The binder covers a mostly helical surface of a DUF86 domain-containing protein, where acidic and basic side chains lie among hydrophobic ones and a loop forms part of the site.

Target sequence: MKRTHEDYLNDIVEAITLIEEFTEGMSFEEFRLDKKTQFAVIRALEVIGEASKAIPPEFKELHPEVPWREMARMRDKLIHAYFGVDLRVVWRTIKEDIPRLREIFKGLL

The binder is a nanobody (VHH), with binding loops called CDR1, CDR2 and CDR3.

Starting sequence: QLQLVESGGGLVQAGGSMRLSCAASRNIFTYDVGWHRQAPGKQRELVAKITGGGTNYADSVKGRFTISRDNTKNTVYLQMNSLKVEDTAVYYCAARLAFQDGLYWGQGTQVTVSS

The two are predicted to dock like this:
């Protein structure tokens, strides 16, 4: 089955929504102790990166307000060290970067 | 390659007001932006920032300082009211690209509050 760029955009929006739902009402200390939520958030961040890579370059050129390159590299940034995932970087991504993406993609779709 | 240039610093009496500006060399819509300051002999400290999560202020400036940005001018502002002598410092504009750890810095502008 061939996927369209709209399918990848929807994957990104869904992943954003899941990250915010999974972490709603959490403090960093609660997140640090919650392995299930950590894995779920990291997987959703990987989906954002993978879907971003699949979006056609011509679509990305129409939307320079989106940080496409940084989104596509998210997996490499977050899990570069196998057992050394930096939870503070993940938490900052959740609290500072994901809300910006939500607003950007809300205006995009 | 992002360049940040601060302006608006100078001498002001305690209790006075001052507005700092930070002109960016390109569109900064996807950047977190902020102001830091460094007093003589002290470490540089965060004063205020705007992120995707909202605005944040250091406790020492809450209620007195306001950070804002004008997207049409690629400019970040710091409105400083009720200035105190302890606000004397070099103020630096800073920006962080979303999903990145590094900061771009301006050259700084001196703010001196006299009693």
């Amino acid at each position: 089955m061939k996927r369209t760029h709209e399918d990848y955009l929807n994957d990104i929006v869904e992943a954003i929504t899941l990250i915010e739902e999974f972490t709603e009402g959490m403090s960093f200390e609660e997140f640090r102790l919650d392995k299930k939520t950590q894995f779920a958030v990291i997987r959703a961040l990987e989906v954002i990166g993978e879907a971003s890579k699949a979006i056609p370059p011509e679509f990305k050129e129409l939307h320079p307000e989106v940080p496409w390159r940084e989104m596509a590299r998210m997996r490499d940034k977050l899990i570069h060290a196998y057992f050394g995932v930096d939870l503070r970087v993940v938490w900052r991504t959740i609290k500072e970067d994901i809300p910006r993406l939500r607003e950007i993609f809300k205006g995009l779709l | 390659q992002l360049q940040l240039v601060e302006s608006g610093g100078g001498l002001v009496q305690a209790g006075g007001s001052m507005r700092l500006s930070c002109a960016a060399s390109r569109n900064i819509f996807t950047y977190d932006v902020g102001w830091h300051r460094q007093a003589p002999g002290k470490q540089r400290e965060l004063v205020a920032k705007i992120t995707g999560g909202g605005t944040n202020y250091a406790d020492s400036v809450k209620g007195r300082f306001t950070i804002s940005r004008d997207n049409t001018k690629n400019t970040v502002y710091l409105q400083m009211n009720s200035l105190k002598v302890e606000d004397t410092a070099v103020y630096y504009c800073a920006a962080r690209l979303a999903f990145q750890d590094g900061l771009y810095w301006g050259q700084g502008t001196q703010v001196t509050v006299s009693s």

All structures and binding effects here are computed, and none has been checked by experiment. Numbering runs sequentially along each chain rather than following an antibody scheme. Each mutant is made from the best nanobody so far, the current lead, and compared with it.

In CDR2, the backbone of G52 hydrogen-bonds to the backbone of target E96. What does G52T do?

Prediction: The modelled interaction gets much weaker, and the mutant has no reliable placement on the target. Glycine lets backbones approach closely and bend unusually, so threonine's branched side chain may crowd this contact or distort the loop.

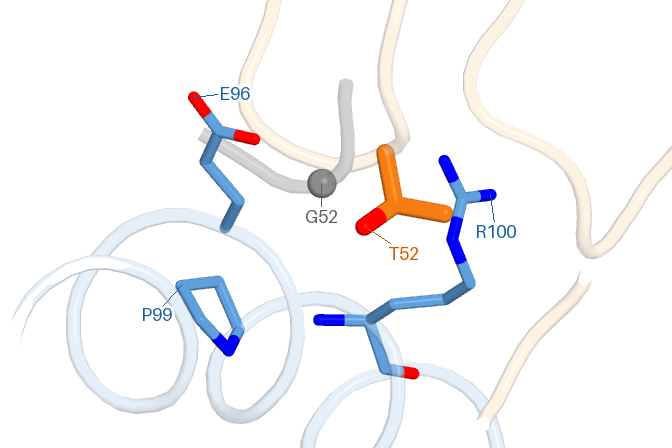
G52T overlaid on the lead's pose near target E96, P99 and R100, with the old residue gray, the new one orange and target residues blue. Only one of the repeated predictions is pictured each time, with dashes for its possible hydrogen bonds; the text counts only contacts that most of the models share.

G52A adds just a methyl group at that same backbone contact with target E96. How does it fare?

Prediction: It ranks lower, though by less than threonine, and its position is also uncertain. Even the smallest added bulk seems unwelcome here.

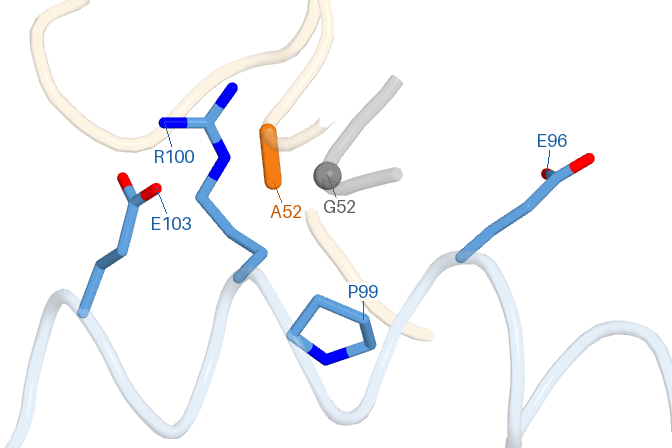
G52A with target E96, P99, R100 and E103.

Y31 in CDR1 only grazes target R100. What follows from Y31Q, which trades its ring for an amide?

Prediction: The mutant is predicted to bind worse, with no dependable pose. So faint a contact does not explain the loss, though the ring might support the loop's shape.

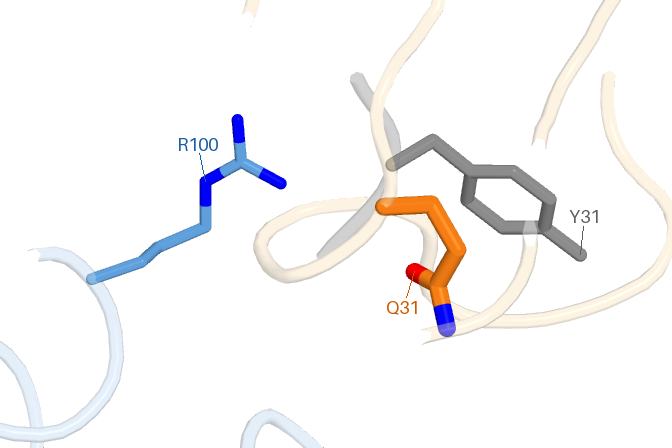
Y31Q beside target R100.

G53 in CDR2 brushes target K95, E96 and P99. What is the effect of G53S?

Prediction: Serine is expected to hurt, and the docking becomes uncertain. With little direct contact at stake, the cause may be a CDR2 turn that prefers glycine.

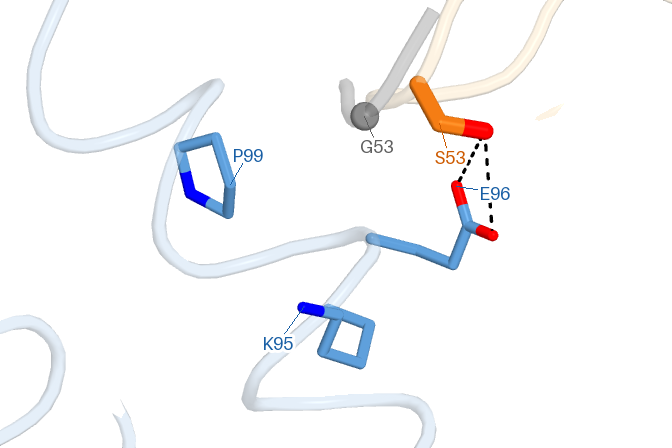
G53S with target K95, E96 and P99.

A98 in CDR3 lies just within reach of target E70, D97 and R100. How does A98V compare?

Prediction: It ranks far higher and becomes the current lead. Valine rests against target P67 and D97, probably filling space that alanine leaves open. Elsewhere, binder T30 meets target P67, while target R92 gains packing from binder R96 and a backbone hydrogen bond with binder Q100. Binder F99 and Q100 lose their packing against target P67 and E70, respectively, so some of the benefit may come from the loop resettling.

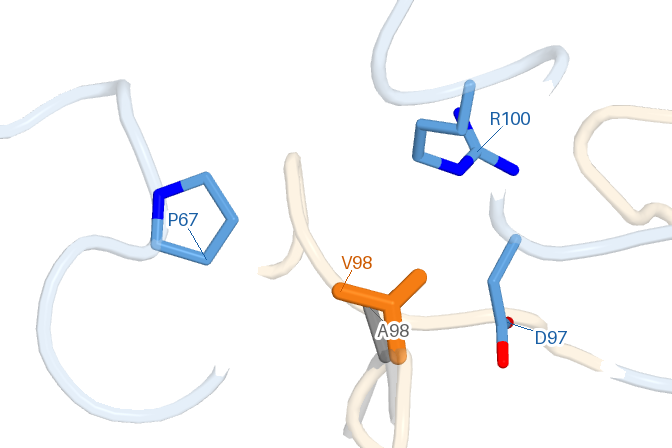
A98V with target P67, D97 and R100.

With V98 in place, binder G52 still bonds to the backbone of target E96. What happens with the hydrophobic substitution G52I?

Prediction: Modelled binding is much worse, and no clear pose emerges. Isoleucine branches next to the backbone, as threonine does, and probably meets the same shortage of room.

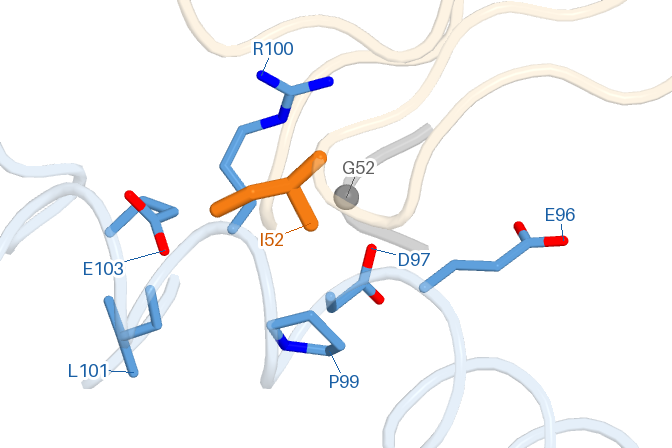
G52I overlaid on the lead's pose, with target E96, D97, P99, R100, L101 and E103.

The ring of F29 in CDR1 lies against target E65 and I104. What does F29G change?

Prediction: The mutant ranks lower. Glycine gives up that packing and makes only a glancing contact with target R100. The ring likely contributes by covering the hydrophobic side chain of target I104.

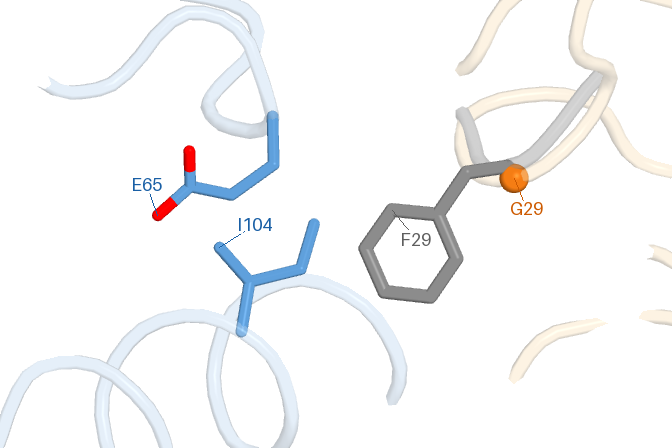
F29G with target E65 and I104.

R96 in CDR3 forms salt bridges with target E96 and D97, while leaning against the similarly charged target R92. How does uncharged R96V perform?

Prediction: It is expected to hurt badly, and the nanobody cannot be placed with confidence. Valine is short and cannot form salt bridges, a loss that apparently outweighs any relief from repulsion.

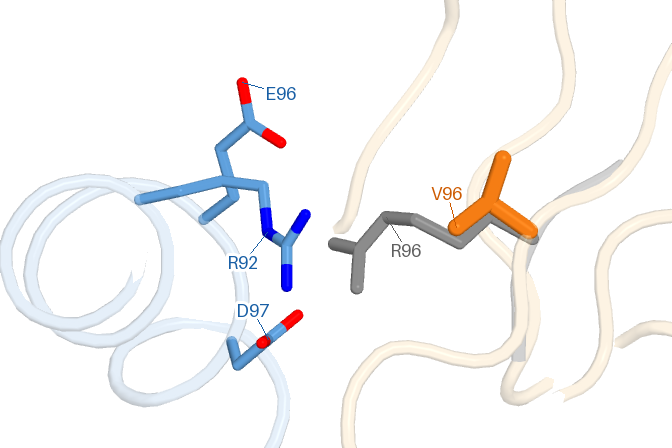
R96V overlaid on the lead's pose near target R92, E96 and D97.

T30 in CDR1 sits against target P67. What comes of the larger, more hydrophobic side chain in T30L?

Prediction: The modelled interaction weakens sharply. Leucine still meets target P67, and binder F29 gains a backbone hydrogen bond with target R100, but binder V98 loses its packing against target D97. The extra bulk may nudge CDR3, although these modest changes do not fully explain so large a drop.

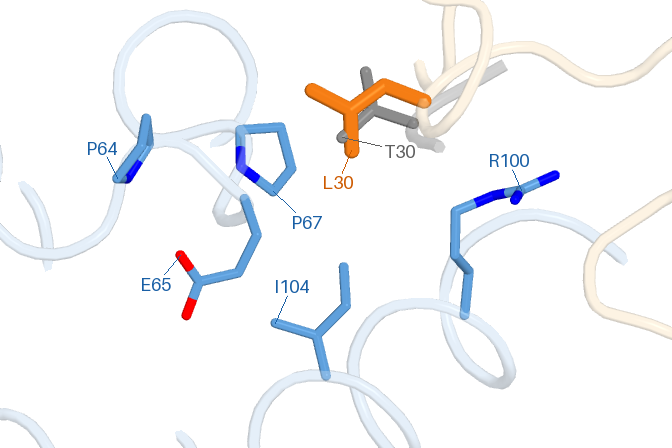
T30L with target P64, E65, P67, R100 and I104.

What does G52T do to the backbone pairing with target E96 now that the current lead carries V98?

Prediction: Once again it ranks far lower and lacks a trustworthy pose. The improvement in CDR3 does not appear to make this part of CDR2 more tolerant.

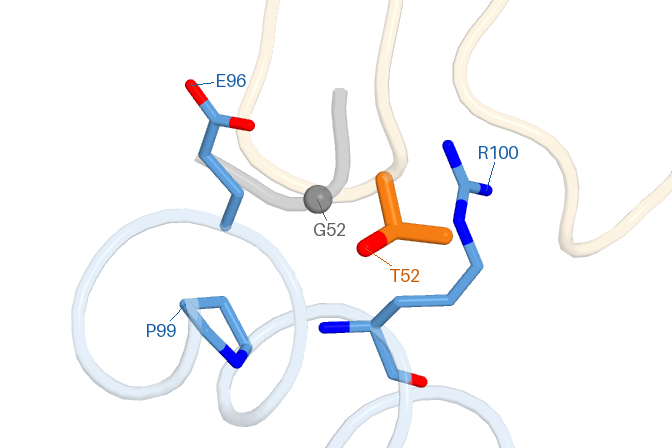
G52T overlaid on the pose of the V98 lead, with target E96, P99 and R100.

D101 in CDR3 makes a salt bridge with target R92. Where does D101W rank?

Prediction: It falls far below the current lead, and its binding geometry is unresolved. Tryptophan can stack against arginine, but here the lost charge pairing, the added bulk or both probably cost more.

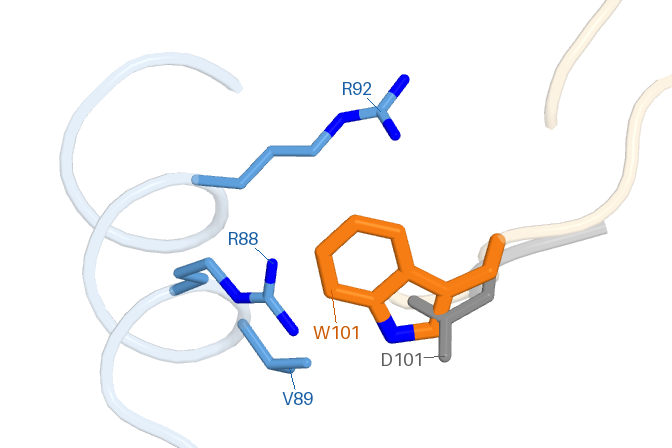
D101W with target R88, V89 and R92.

F99 in CDR3 nestles among target E70, M74, T93, D97 and L101, with a backbone hydrogen bond to that aspartate. What happens when F99Y adds a hydroxyl?

Prediction: The mutant is predicted to bind much worse and finds no convincing position. The partly hydrophobic pocket may have neither room nor a suitable hydrogen-bond partner for a polar group at the ring's tip.

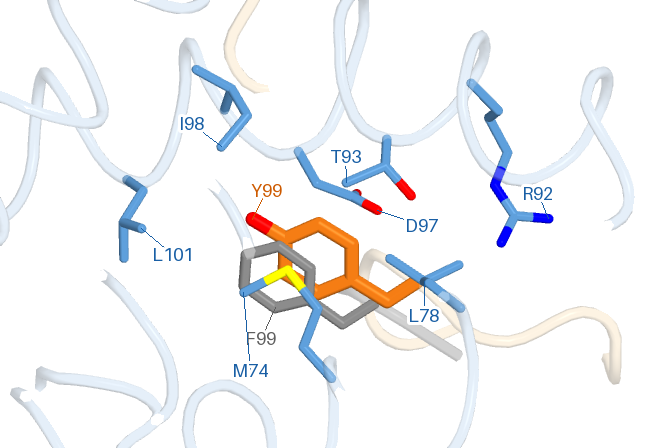
F99Y overlaid on the lead's pose among target M74, L78, R92, T93, D97, I98 and L101.

R96E reverses the charge of the binder residue that bridges to target E96 and D97 beside target R92. What is the result?

Prediction: The mutant ranks far lower, with its placement in doubt. Glutamate could attract the target's arginine but would likely be repelled by the acids. Together with R96V, this suggests that the position needs a long, positive side chain.

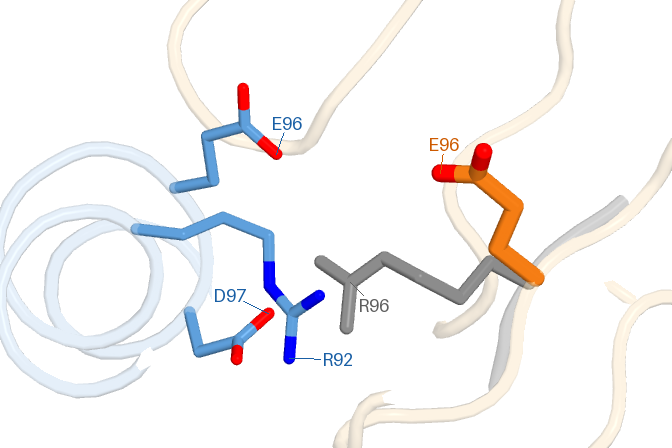
R96E overlaid on the lead's pose near target R92, E96 and D97.

The ring of binder F99 touches acidic target E70 and D97 as well as hydrophobic target M74 and L101. How does F99R fare there?

Prediction: The modelled interaction becomes much weaker, and no pose is well supported. Despite the nearby acids, arginine probably buries a charge where a nonpolar ring belongs, consistent with the tyrosine result.

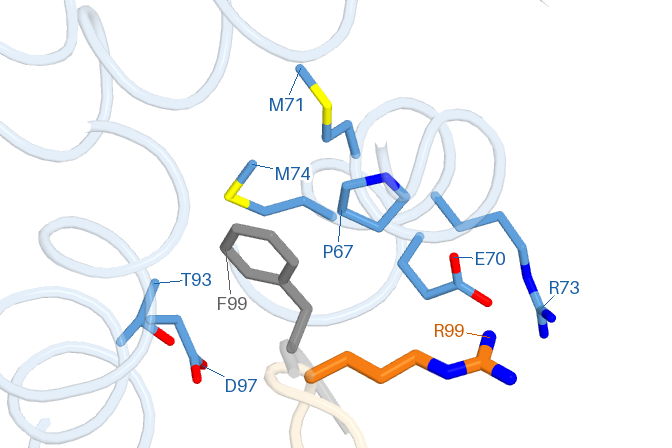
F99R overlaid on the lead's pose among target P67, E70, M71, R73, M74, T93 and D97.

G52V puts a compact hydrophobic side chain where CDR2 bonds to the backbone of target E96. What does it do?

Prediction: It is expected to hurt greatly, and the arrangement of the complex is uncertain. Valine resembles threonine in shape, so their shared outcome points to bulk or backbone strain more than polarity.

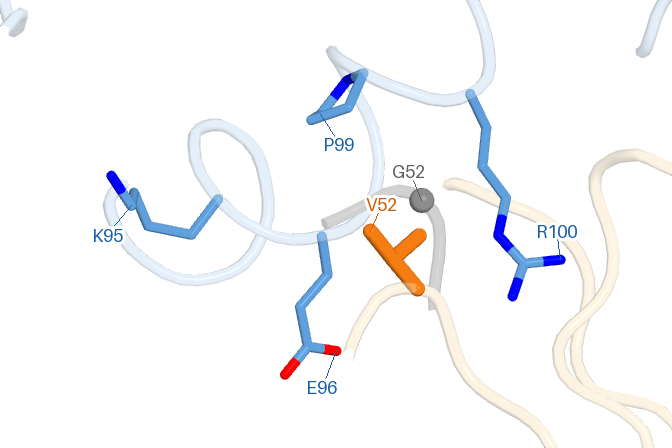
G52V with target K95, E96, P99 and R100.

And what of G52F, which brings an aromatic ring to the same contact with target E96?

Prediction: This mutant also ranks far lower, without a settled pose. Phenylalanine does not branch next to the backbone, so branching cannot be the whole explanation. Every replacement tried suggests a need for glycine's small size or flexibility.

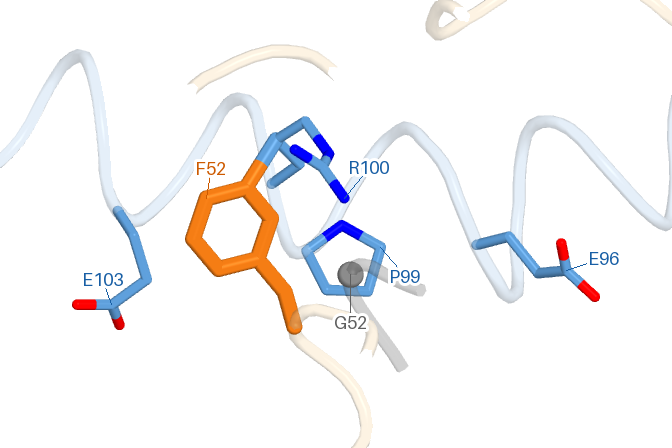
G52F with target E96, P99, R100 and E103.

T51 in CDR2 rests against target E96. What is the effect of removing its methyl group with T51S?

Prediction: Modelled binding is essentially unchanged, and the current lead keeps threonine. Serine makes the same contact, which suggests that the methyl contributes little.

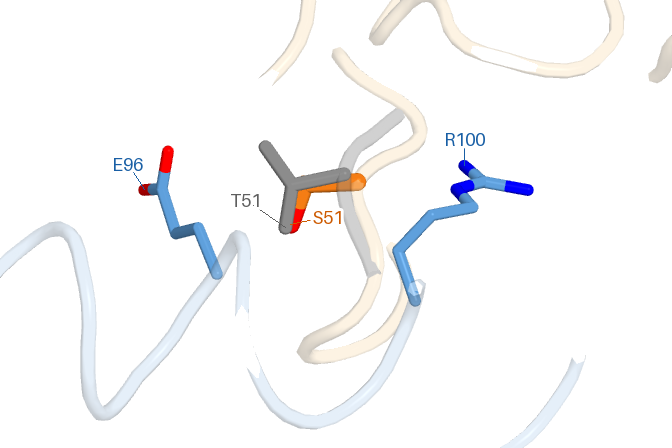
T51S with target E96 and R100.

D32 in CDR1 forms a salt bridge with target R100 and sits near the negative charges of target E96 and D97. How does neutral D32N compare?

Prediction: The mutant is predicted to bind much better and becomes the current lead. Asparagine gives up the salt bridge and hydrogen-bonds to target D97. Binder F99 also gains packing against target I98, and binder Q100 regains it against target E70. The likely reason is that an amide of similar size replaces repulsion between acids with a hydrogen-bond donor.

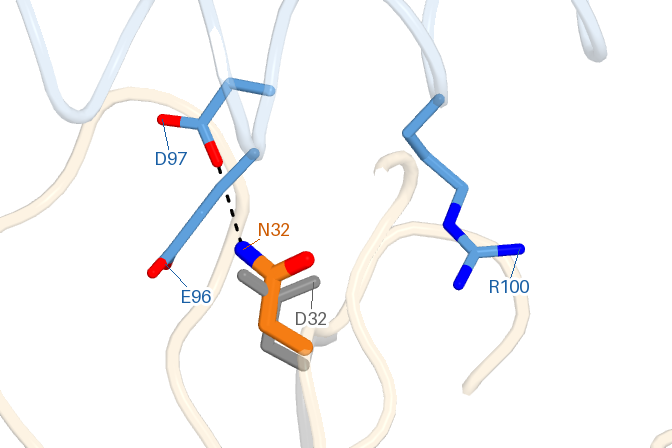
D32N with target E96, D97 and R100.

The best design overall is A98V + D32N. It ranks far above the starting nanobody, and its interface is predicted with confidence.

Final sequence: QLQLVESGGGLVQAGGSMRLSCAASRNIFTYNVGWHRQAPGKQRELVAKITGGGTNYADSVKGRFTISRDNTKNTVYLQMNSLKVEDTAVYYCAARLVFQDGLYWGQGTQVTVSS

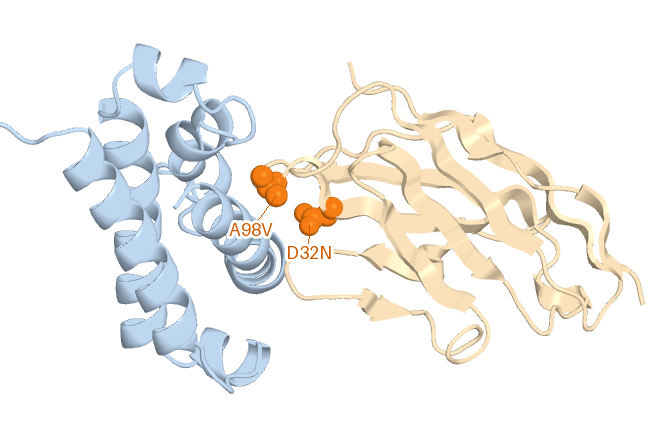
The final complex, with the target pale blue, the binder pale orange and the substituted side chains N32 and V98 as orange spheres.

The predictions favor a binder that complements the target's acidic E96 and D97. That means a long, positive arginine at binder position 96 and a neutral hydrogen-bond donor rather than an acid at 32. Binder K49 also forms a salt bridge with target E96, though no mutant tests it. An acid is favored at binder position 101, opposite target R92.

For packing, the predictions favor phenylalanine at binder position 99, in the pocket lined by target M71, M74, I98 and L101, and valine over alanine at binder position 98, against target P67. They also favor keeping binder F29 over target I104. In CDR2, binder positions 52 and 53 do best as glycine, while 51 accepts threonine or serine.

The binder changes predicted to be most harmful are bulk at 52, a polar or charged group at 99, loss of the arginine at 96, tryptophan at 101 and leucine at 30. Light contact is no guarantee that a position is free to vary, since the substitutions at binder Y31 and G53 are also expected to hurt.